# Substitutions in an antibody Fv against a phage integrase domain

A phenylalanine is the only aromatic residue in the site considered here, on the N-terminal SAM-like domain of a phage integrase from Actinomycetes. It sits in a strand, with charged neighbours on both sides.

Target sequence: MKREAVIKKIKKEAIRQGLEFRREESTRHTRIYVGAFWSNLGRHSEIDDVTVKKFFNQFQDVLGKGWWR

Starting antibody Fv: VH: QVQLVESGGGVVRPGRSLRLSCAASGFTFSKYGMNWVRQAPGKGLEWVAYITVVVQLKYYRDSVKGRFTISRDDSKNTLYLQMNSLRTEDTAVYYCARASFVTESPDFTFRVMDVWGLGTTVTVSS VL: DIVMTQSPLSLSVTPGEPASISCRSSQSLLDSFGNNYLDWYLQKPGHSPQLLIYLASNRFSGVPDRFSGSGSGTEYTLKISRVEAEDVGVYYCMQRLQYPYTFGQGTKLEIK

In silico complex, binder last:
């Protein structure tokens, strides 16, 4: 999955749920905030399906279990 | 005709409980996060709590955590604030306020409180 | 908590003259993309609050263009180019960078 598509999917769901979204760039990572929660996403342009699912699961407490499906 | 109307305020002694309601009309309530904001007599505004849609995550100011519970019933278009163990410093007019997004970009979104209710008065005194 | 400090706390203005209200935060409200997480509200006498300015400088829908916001980081200003009688009330700045969201103590605007 493209890196920007991963970020866009998180952003769309945050908006749908009434949670603020923002991203902060650093040299090695993008920090993705949804409400008070955040996690870092690496800068690889393409991300394998297993890594994408793991990353989406990190947001399950704020966006719900299986929110990306 | 977007409208929010609070109710359930009253005069109570310290240590008692009250439940505030905020009835929404004129918009799809289930699509909007909701805030409670209070104002003590002769004082400024103080944010109290926020609730999201779907997962219904709840955020509170520290002074009310463990005593107040924000909740919503989307089938009744109603926001609630359950206030337990009330203290004299909880005396205020309580407003509910709708959260709306006003800016969208690739990098962030931003919520504002665009519609406010009329307020309901809570007085906690000996 | 981010402390928001307003000055002056009270302001008396002749109709048609400008007014300026300052707001300072105990830490920067600026993110890495240049956004300032600062809003301005007006509470008219006997009314609930209403939004005027969001993200420091953006007028909310229906707000007259005599209202403008500016500032960055820790210092913000609300300006009214020509005060009208309907502008009477208490003005609040509010930060929304992090929970808990916090307001300034308010600035009461009066007509003299």

HC and LC denote the binder's heavy and light chains, each numbered sequentially. All structures are computed models, and effects on binding are predicted from their scores rather than measured. Each step is compared with the parent sequence, the best design up to that point.

## 1. HC Y59D/F101S

HC Y59D/F101S scores below the starting design. The substitutions replace aromatic rings in CDR-H2 and CDR-H3 with small polar groups. Neither design docks reliably, so contacts cannot explain the difference.

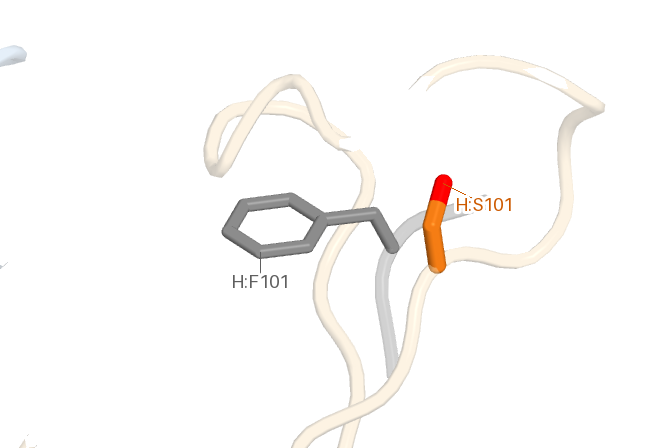
HC F101S, with the old binder laid onto the new pose, shows the old side chain in gray and the new in orange; target residues, blue in close-ups, are too distant to appear. Here and below, any dashes link polar atoms that lie close in one sampled model; the text goes by what most predictions agree on, which may be fewer bonds.

## 2. HC E104L and LC F33K

Predicted binding is weaker with HC E104L and LC F33K. CDR-H3 loses a negative charge and CDR-L1 trades a ring for a positive one, but the binder's placement remains uncertain.

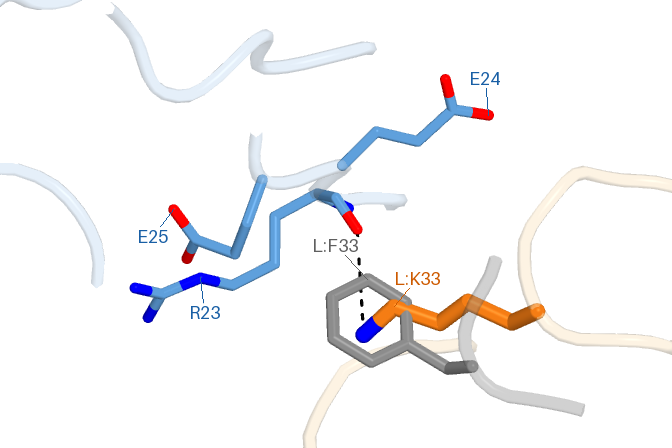
LC F33K is shown with target R23, E24 and E25.

## 3. HC V55P/T109S

HC V55P/T109S is inferior by the score. Proline restricts the CDR-H2 backbone, while serine in CDR-H3 keeps threonine's hydroxyl without its methyl. No dependable complex emerges in which to judge either change.

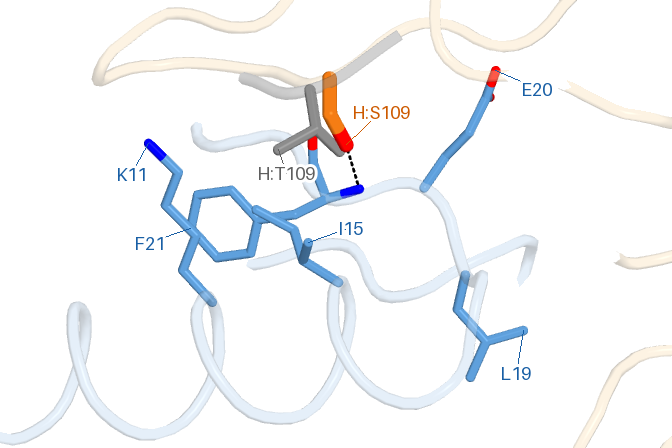
HC T109S is shown with target K11, I15 and L19 to F21.

## 4. HC F108D/T109F

The CDR-H3 pair HC F108D/T109F scores below the parent sequence. It shifts an aromatic ring one position along the loop and adds an acid, leaving the interface unresolved.

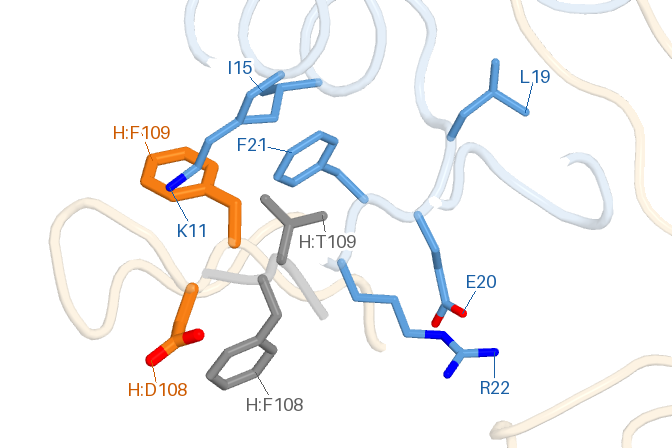
HC F108D/T109F appears with target K11, I15 and L19 to R22.

## 5. HC V55R/E104V and LC R96A

Combining HC V55R/E104V with LC R96A weakens predicted binding. CDR-H2 gains a charge, while CDR-H3 and CDR-L3 each lose one. The docking is again too uncertain to interpret.

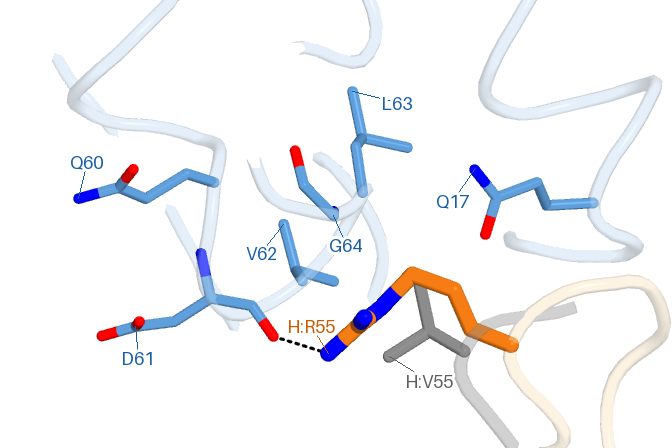
HC V55R appears with target Q17 and Q60 to G64.

## 6. HC Y50E/T52P and LC Y99F

HC Y50E/T52P with LC Y99F scores below the parent sequence. CDR-H2 takes on an acid and a proline, and CDR-L3 loses a hydroxyl. There are no trustworthy contacts to compare.

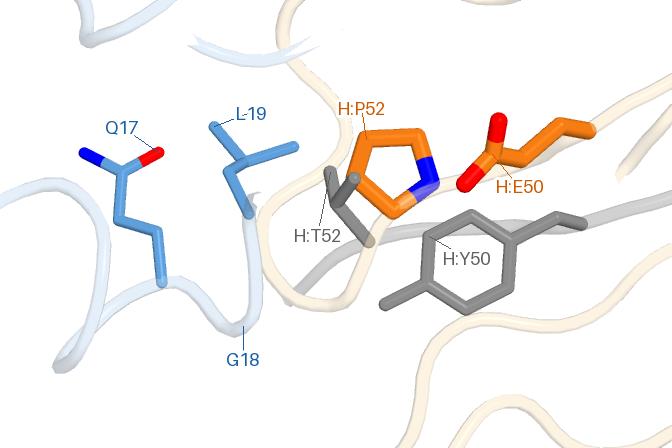
HC Y50E/T52P is shown with target Q17, G18 and L19.

## 7. HC V53Y/D107W and LC S32Y

HC V53Y/D107W with LC S32Y is inferior by the score. Large aromatics in CDR-H2, CDR-H3 and CDR-L1 do not settle the binder's orientation, and the starting design remains the parent sequence.

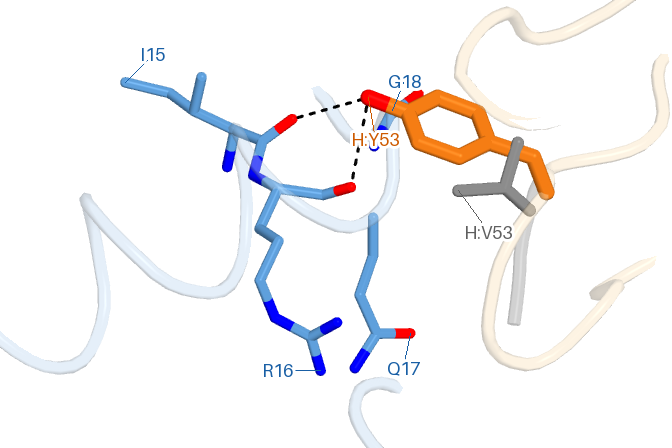
HC V53Y is shown with target I15 to G18.

## 8. HC V55L/R111L

With HC V55L/R111L, predicted binding is much stronger, and a well-defined complex appears. In CDR-H2, HC L55 rests against target V62, L63 and G64 at the end of a helix. In CDR-H3, HC L111 lies against target E20 and hydrogen-bonds to it through the binder backbone.

Leucine plausibly reaches the nonpolar helix end better than valine and suits it better than the arginine of step 5. Neither substitution is tested alone, however, so the gain belongs to the pair. Both are carried forward.

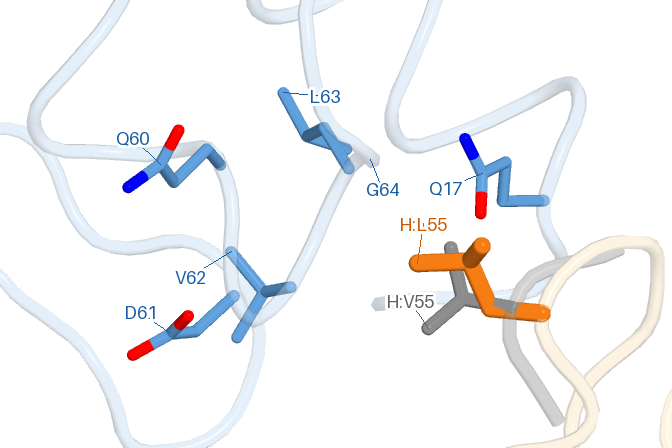
HC V55L is shown with target Q17 and Q60 to G64.

## 9. HC T109F and LC S32F

HC T109F with LC S32F scores far below the new parent sequence. HC T109 contacts target K11 and I15 and hydrogen-bonds to the backbone of target F21 through both its backbone and its hydroxyl. Phenylalanine adds packing with target F21 but forfeits the hydroxyl bond. LC position 32 contacts target E24 either way.

Elsewhere, the backbone bond to target K11 passes from HC S105 to HC P106, HC L111 reaches target L19, and LC D31 forms a salt bridge with target R22. The missing hydroxyl may outweigh the gains, although the LC substitution could also contribute.

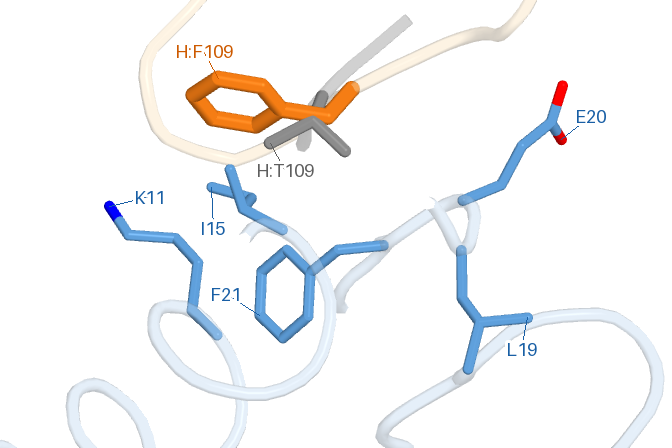
HC T109F appears with target K11, I15 and L19 to F21.

## 10. HC L57V/F108Y/T109Y

Predicted binding is much weaker for HC L57V/F108Y/T109Y. Shortening HC L57 in CDR-H2 removes its contact with target V62, while HC Y108 lies against target R22 as phenylalanine does. HC Y109 keeps the backbone pairing but loses the side-chain bond to target F21 and the contact with target K11, which also loses its bond from HC S105. Tyrosine's hydroxyl is probably too far out to replace threonine's.

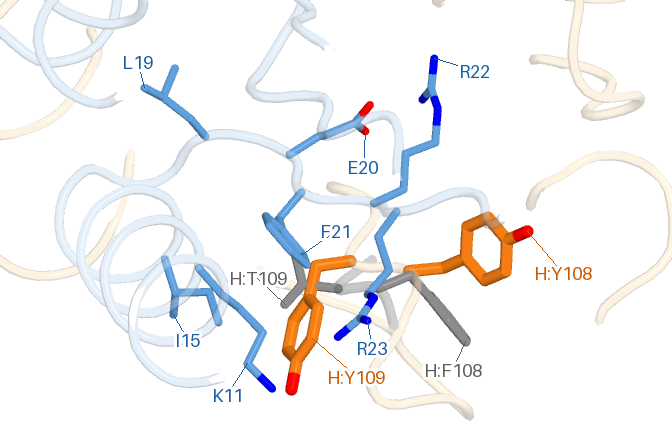
HC F108Y/T109Y appears with target K11, I15 and L19 to R23.

## 11. HC S105P/T109V

HC S105P/T109V is inferior by the score. Proline in CDR-H3 loses serine's backbone bond to target K11. Valine mimics threonine's shape and keeps its packing and backbone pairing, but has no hydroxyl for target F21.

HC V109 gains packing with target F21, and HC F108 with target R23. However, HC F101 parts from target L19, and HC D107 loses its backbone bond with target R23. Added packing seems a poor exchange for these hydrogen bonds.

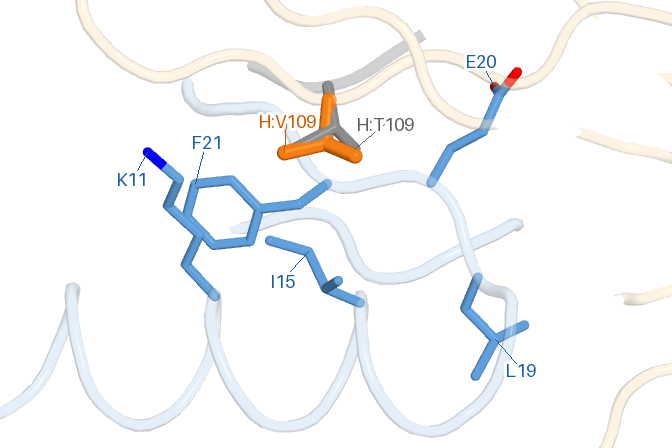
HC T109V is shown with target K11, I15 and L19 to F21.

## 12. HC F101V/D107Y

HC F101V/D107Y scores below the parent sequence. The HC F101 ring spans target I15, G18 and L19, whereas valine only grazes I15. HC Y107 keeps aspartate's packing and backbone bond with target R23 but not its salt bridge. Either loss could matter, despite a new contact between HC L111 and target L19.

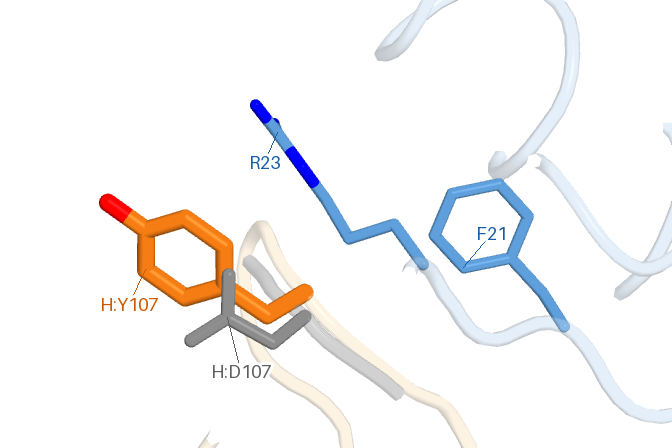
HC D107Y is shown with target F21 and R23.

## 13. HC L57Y/F108Y

HC L57Y/F108Y is far inferior by the score. HC Y57 retains contact with target V62, reaches target D61 and hydrogen-bonds to its backbone. HC Y108 stays against target R22. These contacts do not explain the decline; HC F108Y also features in the large drop of step 10, but is not isolated in either case.

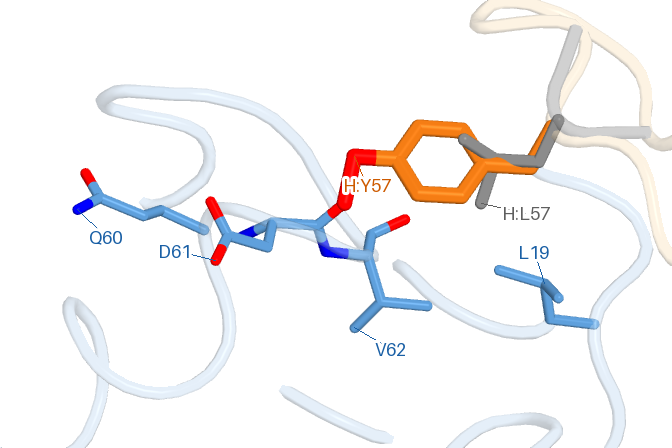
HC L57Y appears with target L19, Q60, D61 and V62.

## 14. HC L57T/E104F/D107W

HC L57T/E104F/D107W gives weaker predicted binding. HC F104 makes fuller contact with target I15 than glutamate does, but HC T57 scarcely reaches target V62. HC W107 preserves the packing and backbone bond at target R23 without the salt bridge. The extra aromatic surface apparently fails to compensate.

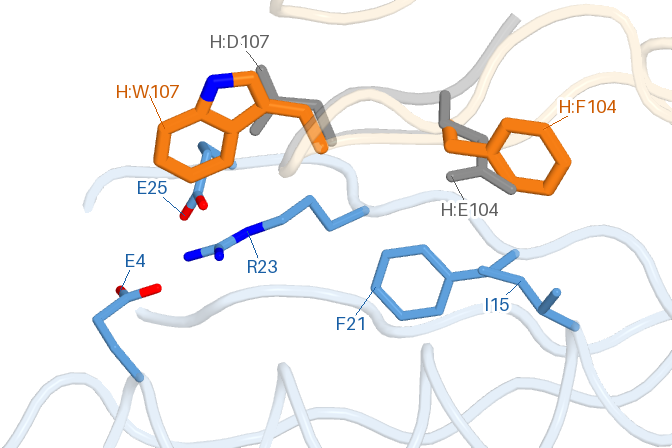
HC E104F/D107W appears with target E4, I15, F21, R23 and E25.

## 15. HC D107T and LC F33N

HC D107T with LC F33N scores above the parent sequence. HC T107 gives up the salt bridge to target R23 but keeps the packing and backbone bond. LC N33 replaces phenylalanine's packing against target R23 and E24 with a hydrogen bond to the R23 backbone. HC F101 also gains contact with target E20.

The salt bridge is thus dispensable in this combination, and compact polar groups may suit this stretch of strand better than rings. Both substitutions join the parent sequence.

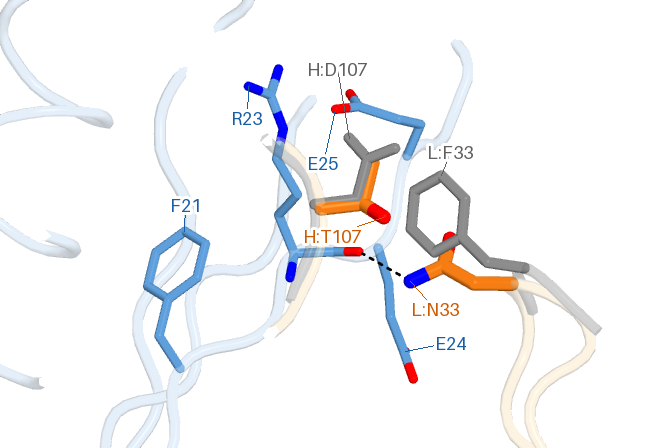
HC D107T and LC F33N are shown with target F21, R23, E24 and E25.

## 16. HC T103V/P106D/F110Y

The CDR-H3 set HC T103V/P106D/F110Y is superior by the score. Where proline only brushes target K11, F21 and R23, HC D106 forms a salt bridge with K11. HC position 103 makes no stable contact before or after, and HC position 110 stays marginally in touch with target E20. The charge pair is a plausible contributor, though it is not tested separately. All three substitutions are kept.

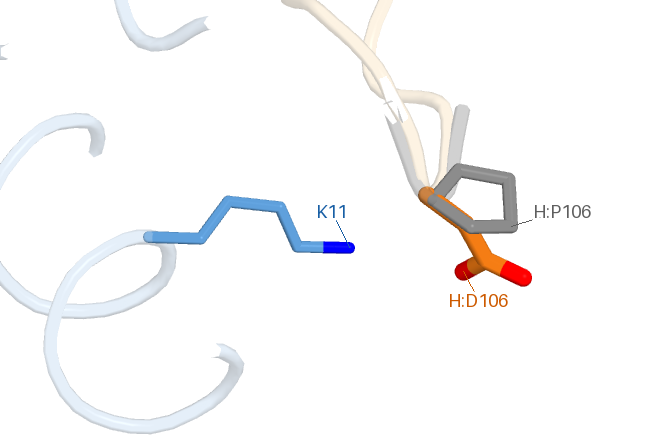
HC P106D is shown with target K11.

## 17. HC T52I/F101W

Predicted binding is weaker with HC T52I/F101W. In CDR-H2, isoleucine adds target Q17 to threonine's contact with target L19. Tryptophan covers the same target residues as phenylalanine: I15, G18, L19 and E20. HC L55 and HC Y59 gain contacts with target Q17 and L19, respectively, but LC D31 approaches the like-charged target E24. Repulsion or crowding may offset the added packing.

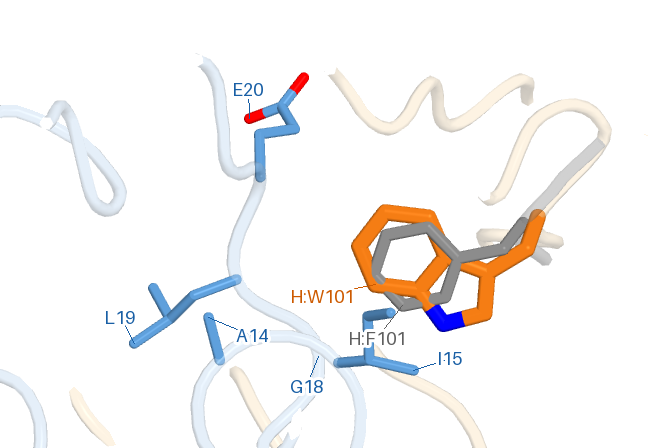
HC F101W appears with target A14, I15 and G18 to E20.

## 18. HC V53G/F108R

HC V53G/F108R scores far below the parent sequence. Glycine in CDR-H2 loses valine's backbone bond and most of its contact with target Q17, although HC L55 picks up packing and a backbone bond there. HC R108 still lies against target R22, now bringing a positive side chain to another. A looser loop and charge repulsion are both possible causes.

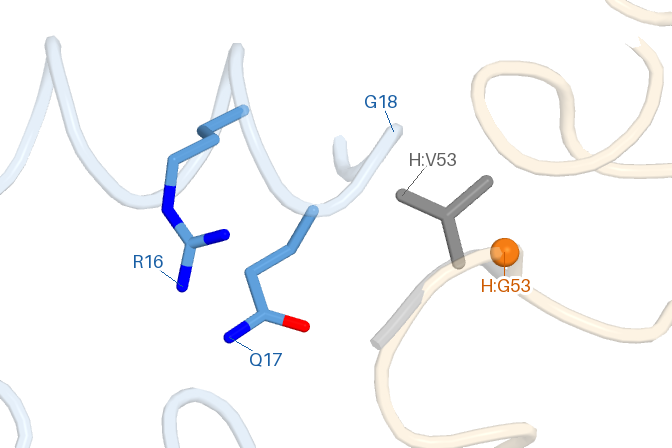
HC V53G appears with target R16, Q17 and G18.

## Final design and target preferences

The best design comes from step 16 and carries HC V55L/T103V/P106D/D107T/F110Y/R111L and LC F33N. It scores far above the start, and its interface is modelled with confidence.

Final sequence: VH: QVQLVESGGGVVRPGRSLRLSCAASGFTFSKYGMNWVRQAPGKGLEWVAYITVVLQLKYYRDSVKGRFTISRDDSKNTLYLQMNSLRTEDTAVYYCARASFVVESDTFTYLVMDVWGLGTTVTVSS VL: DIVMTQSPLSLSVTPGEPASISCRSSQSLLDSNGNNYLDWYLQKPGHSPQLLIYLASNRFSGVPDRFSGSGSGTEYTLKISRVEAEDVGVYYCMQRLQYPYTFGQGTKLEIK

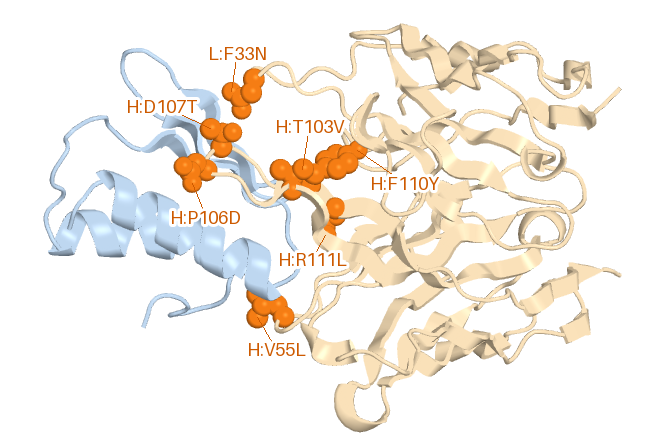
The whole final complex shows the target in pale blue, the binder in pale orange and side chains that differ from the start as orange spheres.

The predictions favor a CDR-H3 that pairs with the target strand, backbone to backbone, through HC T109 at target F21 and HC T107 at target R23. Compact polar side chains suit this region, where HC T109 and LC N33 add further bonds to the target backbone. Complementary charges accompany the pairing: HC D106 meets target K11, and LC R96 meets target E20.

For packing, the predictions favor phenylalanine at HC 101 across target I15 and the G18 to E20 loop, and at HC 108 against target R22. Leucines are preferred at HC 55 and 57, over target V62 to G64, and at HC 111 beside target E20. HC V53 and HC Y50 hydrogen-bond to the backbone at target Q17 and G18, respectively.

The lower-scoring designs suggest avoiding aromatics at HC 107 and 109, shorter side chains at HC 53, 57 and 101, and replacement of HC F108 or T109, even by close relatives. Because every step combines substitutions, these preferences remain inferences. Overall, the predictions favor preserving hydrogen bonds to the target strand over adding bulk.